The target is a bacterial dinitrogenase iron-molybdenum cofactor biosynthesis protein: MKIAISAEGNNIEARVDPRFGRCEYFAITSEDKDQWEHISNPGASAGGGAGIHTAQELVNRKVEYVLTGRIGPNAMDVLQAAGIKVYTGASGTVREAFEQYKNGLLTQSSTANASPHEGMGRGRK

The starting design is a 74-residue minibinder: SYYDGDEPLSPVERARIVGEILINAVAPYQRAELRRIFDELLAKFEAGDPDYANMKRLLKEFNKIFLEFRRRGQ

A model of the two together, with the target as the first chain:
Amino acid sequence: MKIAISAEGNNIEARVDPRFGRCEYFAITSEDKDQWEHISNPGASAGGGAGIHTAQELVNRKVEYVLTGRIGPNAMDVLQAAGIKVYTGASGTVREAFEQYKNGLLTQSSTANASPHEGMGRGRK
Amino acid sequence: SYYDGDEPLSPVERARIVGEILINAVAPYQRAELRRIFDELLAKFEAGDPDYANMKRLLKEFNKIFLEFRRRGQ
């Protein structure tokens, strides 16, 4: 069982990055092995389609579960079509989010929860 | 930009991108058959087939087929 968590750094004490598509890193673990791999997210620097690029990377890595804060509709469609279960609203450190998942404290989402478009400003806040 | 880096896409555009990603995620010898199946599902949607009347149903059906192909090709 392979789990990916969007992260702001390359270690388990880093904060969860709330952005699925443009997060800096993913922390990837197998629940059975208690081992962590940290990868840079190739989608973080994409000019467009970051969520799609990010989701494609996780599909190719055979990830089964994603813990993240917010995810857009294009990325969600890719992950769900690949059979990947998505848990939104993750926060705190990577370690804390993983423990919350293991304890059944995160809710699986079937819908995107990215912020609405902010008109001409493109949503940057 | 608009979401967590996702661009707005129509449901059909999303489905085509999803299809391409999943087709390329199976073993090379499986890709032609999976592509034919995906194209047939899209054709049913475009023809107004009530069993594939919305894109969510199309992608759910394709997901089942993709997972079977991936299991077979491991």

The site on the target is mostly helical, with nonpolar I52, V59, V78, A81 and A82 alongside polar Q56 and N74 and charged K62 and D77. The binder meets it with its opening loop, helix 1 and helix 3. All structures and binding changes here are computed, and none comes from an experiment. Each trial mutates the template, meaning the best design so far, and is compared with it.

Trial 1. What does V18→M do in the binder's helix 1?

Prediction: It is expected to reduce affinity greatly. Valine rests against target D77 and V78, whereas methionine keeps only V78. The binder's loop gains contacts, but its L22 loses target A82 and its N63 loses a hydrogen bond to target A81. A long, flexible side chain may seat the helices less well than a compact, branched one.

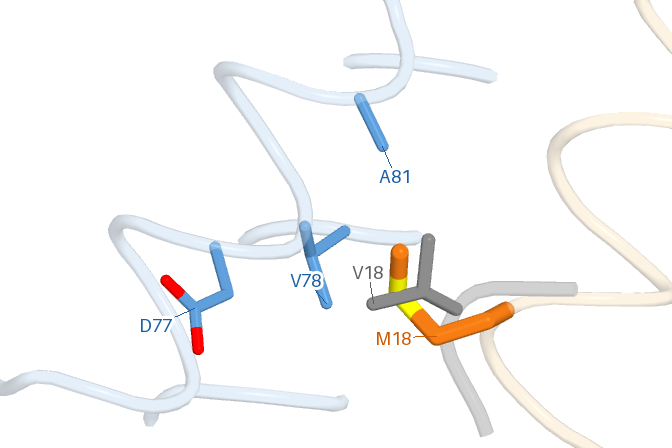
V18→M beside target D77, V78 and A81, with the old side chain gray, the new one orange and target residues blue. Here and below, any dashes link polar atoms that lie close in one sampled model; the description keeps to bonds found in a majority of the models.

Trial 2. How does L22→A, a turn further along, fare?

Prediction: It ranks far lower. Leucine covers target A81 and A82, and with alanine the binder cannot be placed reliably. Those small target side chains probably need a partner large enough to reach them.

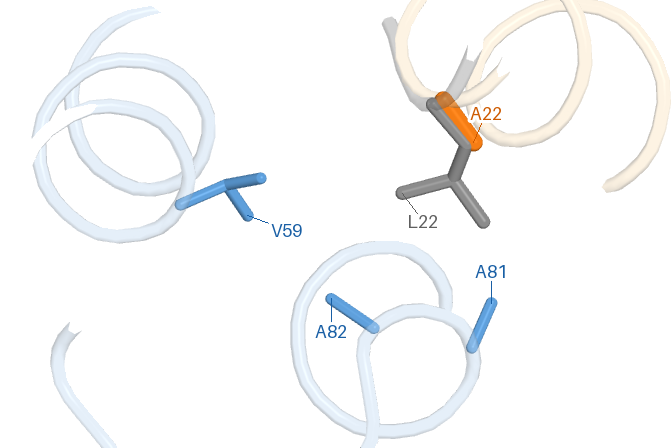
L22→A, laid onto the template's pose, with target V59, A81 and A82.

Trial 3. What follows from Y2→L and E7→N in the binder's loop, with I21→E in helix 1?

Prediction: Binding is predicted to fall sharply. In the template, Y2 grazes target R122, the backbone of E7 hydrogen-bonds to target N74, and I21 lies against target Q56, V59 and V78. The variant has no dependable bound arrangement. Burying a charge against valines is a plausible cause, though the mutations are not tested separately.

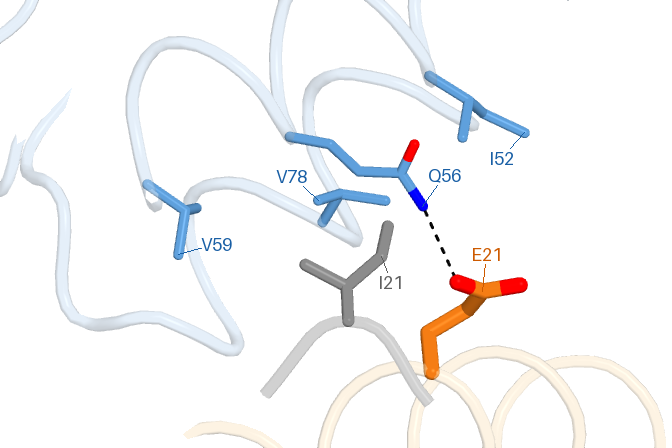
I21→E with target I52, Q56, V59 and V78.

Trial 4. And A25→L in the binder's helix 1?

Prediction: A large loss of affinity is expected. Alanine only brushes target V59 and N60, and leucine leaves the binder's placement uncertain. There may be too little room here for a larger side chain.

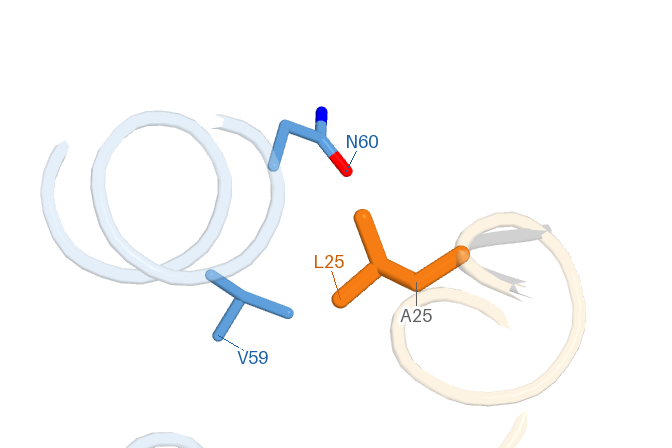
A25→L, laid onto the template's pose, near target V59 and N60.

Trial 5. What happens with Y3→R in the binder's loop and V18→I in helix 1?

Prediction: The pair ranks higher and becomes the template. Y3 scarcely reaches target G72, and arginine finds no lasting partner. Isoleucine keeps valine's contacts with target D77 and V78, while binder K56 gains a salt bridge to D77. Adding a carbon while keeping valine's branching may fill the space better than methionine does, but neither mutation can be credited alone.

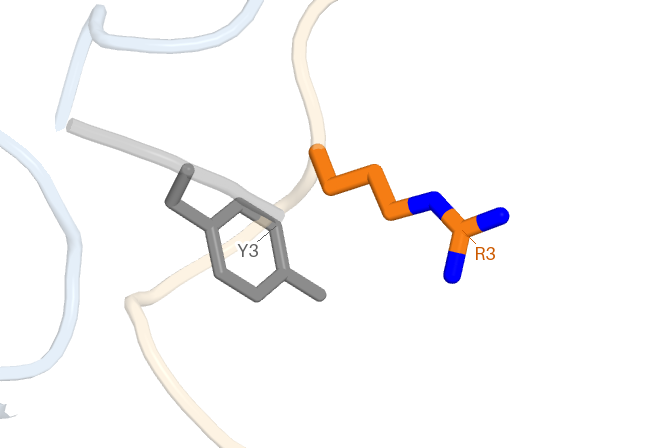
Y3→R, with the old binder laid onto the new pose and no target residue near enough to draw.

Trial 6. Where do the binder's loop mutations D4→F and L9→V, plus I21→V, leave the design?

Prediction: Modelled binding is about unchanged, and the template stays. Neither residue at position 4 holds the target steadily, and position 9 loses a faint touch on target I52 and N74. Valine at 21 keeps target Q56 but gives up V78. The binder shifts, and its D6, R14 and I17 also lose contacts, so the contacts do not explain the level result.

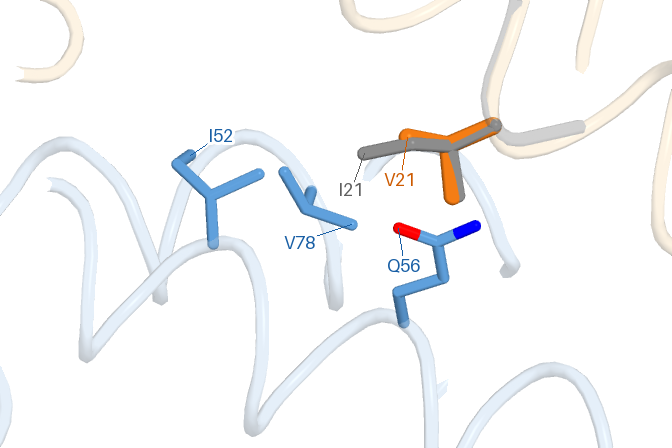
I21→V with target I52, Q56 and V78.

Trial 7. How do Y2→F in the binder's loop and L22→I in helix 1 compare with the template?

Prediction: They rank lower. Position 2 trades glancing contact with target P116 and H117 for packing against the target's R70. Isoleucine at 22 still meets target A81 and A82. Its different branching might fit less well, but the contacts show no clear cause.

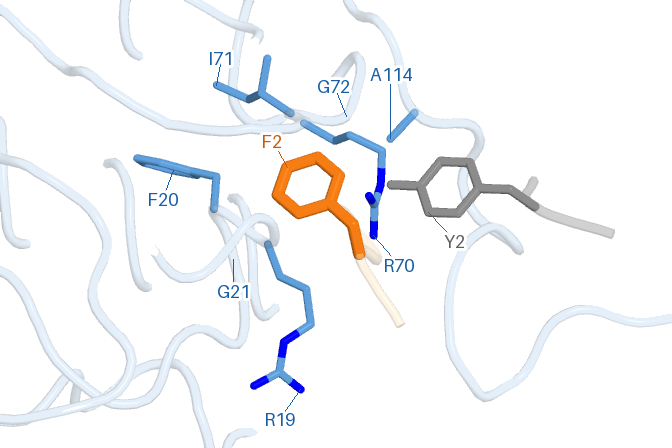
Y2→F, with the old binder laid onto the new pose, near target residues including F20, R70 and G72.

Trial 8. What comes of R14→H and I17→Y in the binder's helix 1, with R70→N in helix 3?

Prediction: Computed binding is greatly reduced. Histidine still touches target N74 and D77, but a hydrogen bond replaces the salt bridge to D77, and the bond to N74 goes. Tyrosine keeps the contact with target I52. Asparagine bonds to target K62, giving up arginine's bond to the V59 backbone. The arginines' reach and charge may be what is missed, although the bulkier tyrosine could contribute.

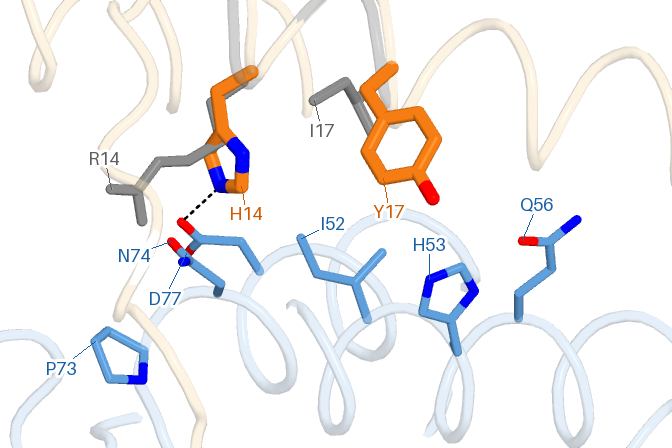
R14→H and I17→Y with target residues including I52, N74 and D77.

Trial 9. What about Y52→L and K56→I in the binder's helix 3?

Prediction: Together they are expected to reduce affinity. Y52 hydrogen-bonds to target D77, while K56 forms a salt bridge with D77 and a hydrogen bond with target Q80. Neither replacement engages the target steadily, and binder R14 loses contacts as the pose moves. This polar stretch seems to offer little to purely nonpolar side chains.

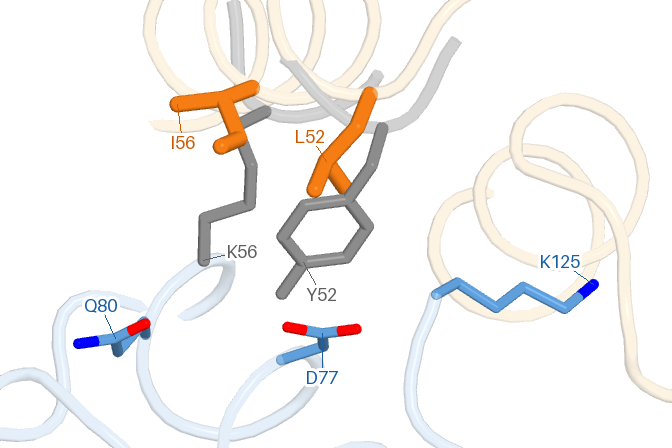
K56→I and Y52→L with target D77, Q80 and K125.

Trial 10. How does the same helix respond to Y52→I and F66→L?

Prediction: The variant ranks far lower. Position 52 loses its bond to target D77, and leucine fails to keep phenylalanine's contact with target A82. The binder moves, parting its K56 from D77 and its N63 from target A81. The aromatic ring may help seat helix 3, though its role is not isolated.

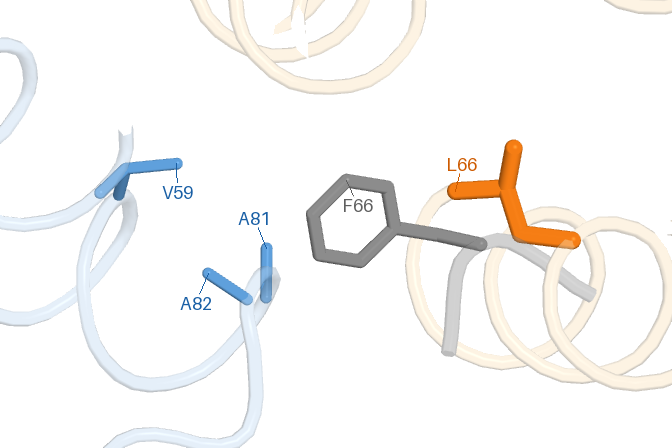
F66→L with target V59, A81 and A82.

Trial 11. What is the effect of E7→N in the binder's loop with R70→Y in helix 3?

Prediction: Expected affinity drops steeply. Position 7 loses only a light touch on target N74. Arginine at 70 bonds to the target's V59 backbone and lies along K62, whereas tyrosine hardly reaches either, and the binder shifts. Arginine's long, flexible hydrogen-bond donor probably suits this backbone site better than a rigid ring.

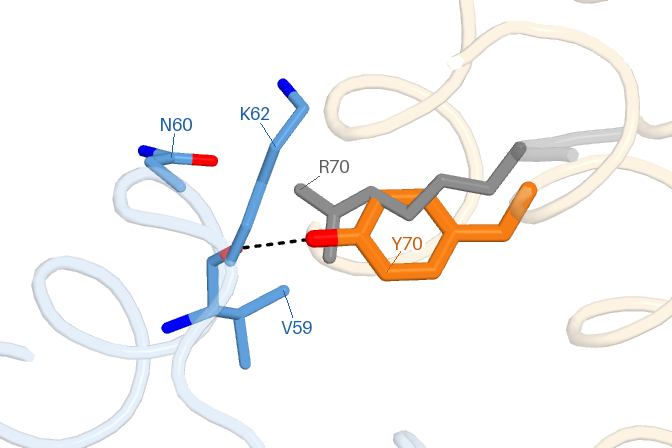
R70→Y with target V59, N60 and K62.

Trial 12. What does L22→V do on its own in the binder's helix 1?

Prediction: It is expected to reduce affinity greatly. Valine keeps target A81 but loses A82. In the altered pose, binder D6 and R70 lose their bonds to the target backbone. As with alanine, the side chain appears too short for this patch.

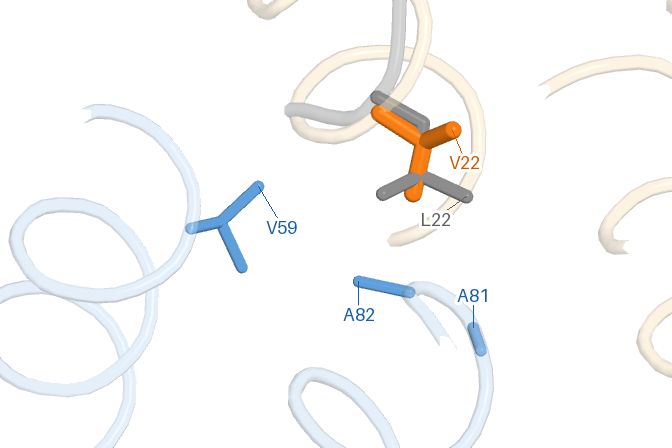
L22→V with target V59, A81 and A82.

Trial 13. And N63→S in the binder's helix 3?

Prediction: Modelled binding is improved, and the mutation joins the template. Serine, like asparagine, sits against target A81 and hydrogen-bonds to its backbone. The gain belongs to this mutation, yet the unchanged contacts do not explain it. Perhaps a smaller side chain makes the same bond with less crowding.

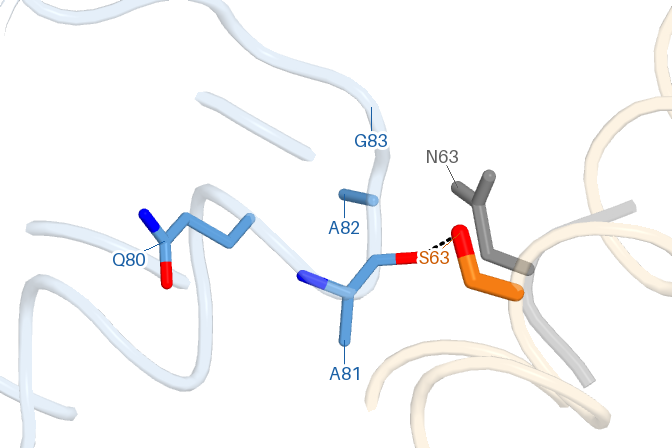
N63→S with target Q80, A81, A82 and G83.

Trial 14. What results from D4→F in the binder's loop and L22→P in helix 1?

Prediction: The design ranks far lower. D4 has no stable contact to lose, whereas L22 covers target A81 and A82, and no trustworthy pose emerges for the variant. Proline is the likelier cause, since it shortens the side chain and lacks the backbone NH that a helix uses. D4→F also appears in trial 6 without an overall penalty.

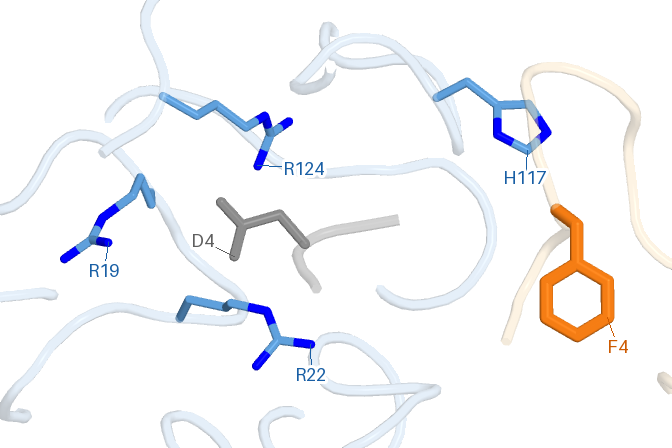
D4→F, laid onto the template's pose, near target R19, R22, H117 and R124.

Trial 15. How do D4→Y in the binder's loop and Y52→E in helix 3 fare?

Prediction: Computed binding is essentially unchanged, so neither is kept. Tyrosine at 4 skims target G49, M120 and G121. Glutamate at 52 drops the bond to target D77, and binder R14 loses its bond to target N74 as the pose shifts. Y52 thus looks dispensable, which suggests that its companion mutations matter more in trials 9 and 10.

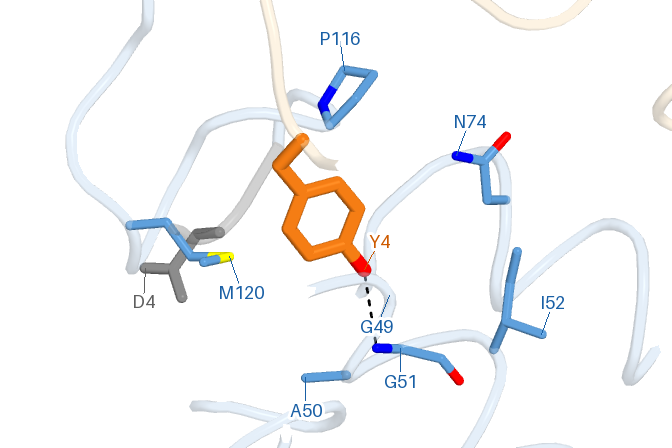
D4→Y, with the old binder laid onto the new pose, near target residues including G49 and M120.

Trial 16. What happens when the binder's loop takes R3→Y, G5→D and E7→D?

Prediction: The set is expected to enhance affinity and is carried forward. Restoring tyrosine at 3 removes a positive charge near target R22 and lightly touches target G48 and G49. D5 settles against G49, which glycine only grazes, while position 7 stays marginal. Binder L9 gains packing and a backbone hydrogen bond with target N74, though binder Y52 loses its bond to D77. Less repulsion and a better seated loop may both contribute.

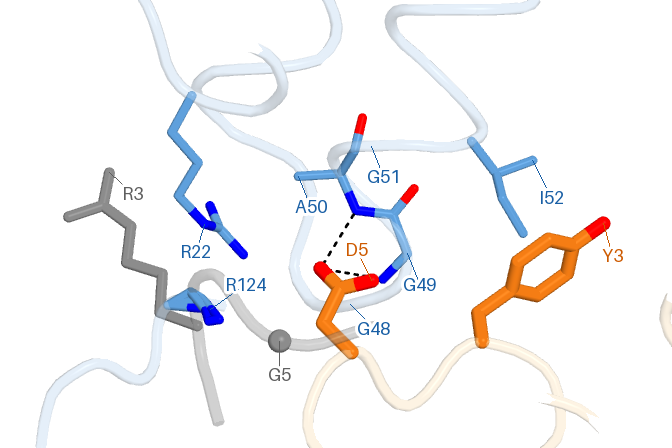
R3→Y and G5→D, with the old binder laid onto the new pose, near target residues including R22, G48 and G49.

Trial 17. What does L67→N do in the binder's helix 3?

Prediction: It ranks about level, and the template keeps leucine. Leucine leans on target G83, whereas asparagine only brushes A82 and G83. That packing apparently adds little.

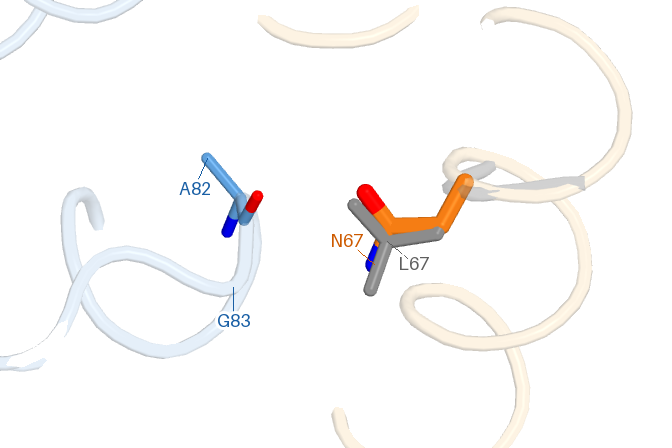
L67→N with target A82 and G83.

Trial 18. What follows from I17→L and I18→A in the binder's helix 1?

Prediction: Modelled binding is reduced. Leucine maintains the contact with target I52, while alanine keeps target V78 but loses D77. Binder R14 stops packing against target N74 and D77, and binder L9 loses its bond to N74. Lost bulk at 18 plausibly loosens this region, though both mutations may play a part.

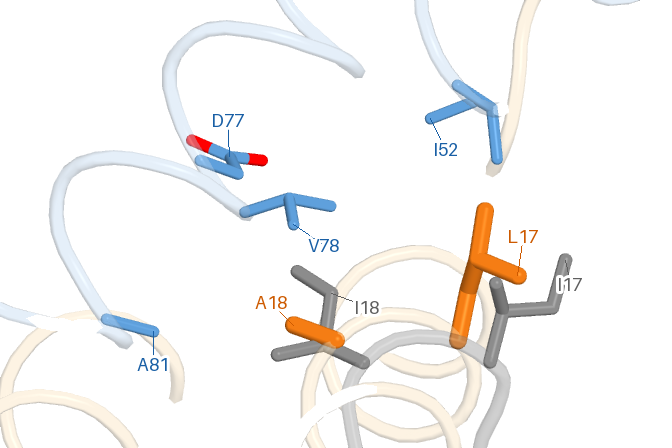
I18→A and I17→L with target I52, D77, V78 and A81.

The best design overall comes from trial 16. It carries G5→D, E7→D, V18→I and N63→S, and its predicted binding is far better than that of the starting design, with a confidently modelled interface.

Its sequence is: SYYDDDDPLSPVERARIIGEILINAVAPYQRAELRRIFDELLAKFEAGDPDYANMKRLLKEFSKIFLEFRRRGQ

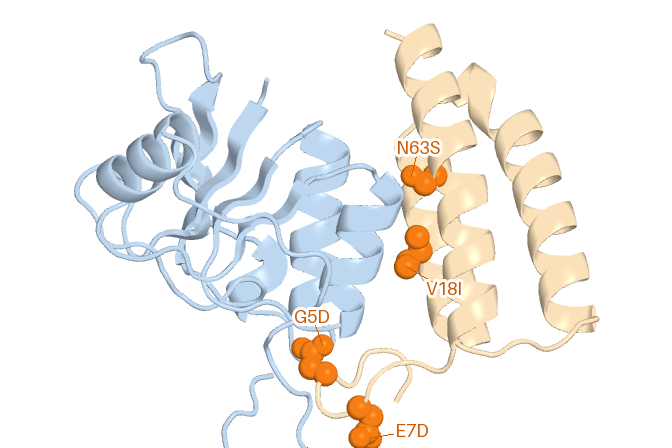
The final complex, with the target pale blue, the binder pale orange and side chains that differ from the start as orange spheres.

What, then, does this target want from a binder? The predictions favor a closely fitted nonpolar face on helix 1. The clearest preference is for leucine at 22, spanning target A81 and A82. Beside it, they favor a branched residue such as isoleucine at 18 against target D77 and V78, nonpolar residues at 17 and 21 against target I52, V59 and V78, and a small residue at 25.

Around that face, they favor serine at 63, bonded to the target's A81 backbone. Combined mutations suggest, less directly, keeping positive R14 and K56 by target D77, aromatic F66 on target A82, and R70 reaching the target's V59 backbone, with a loop that lies against target G49 and N74. Binder positions 4, 52 and 67 appear more forgiving.

The predictions disfavor shortening 22, methionine at 18 and leucine's bulk at 25. More tentatively, they argue against a charge at 21, proline within helix 1 and a positive loop residue near target R22.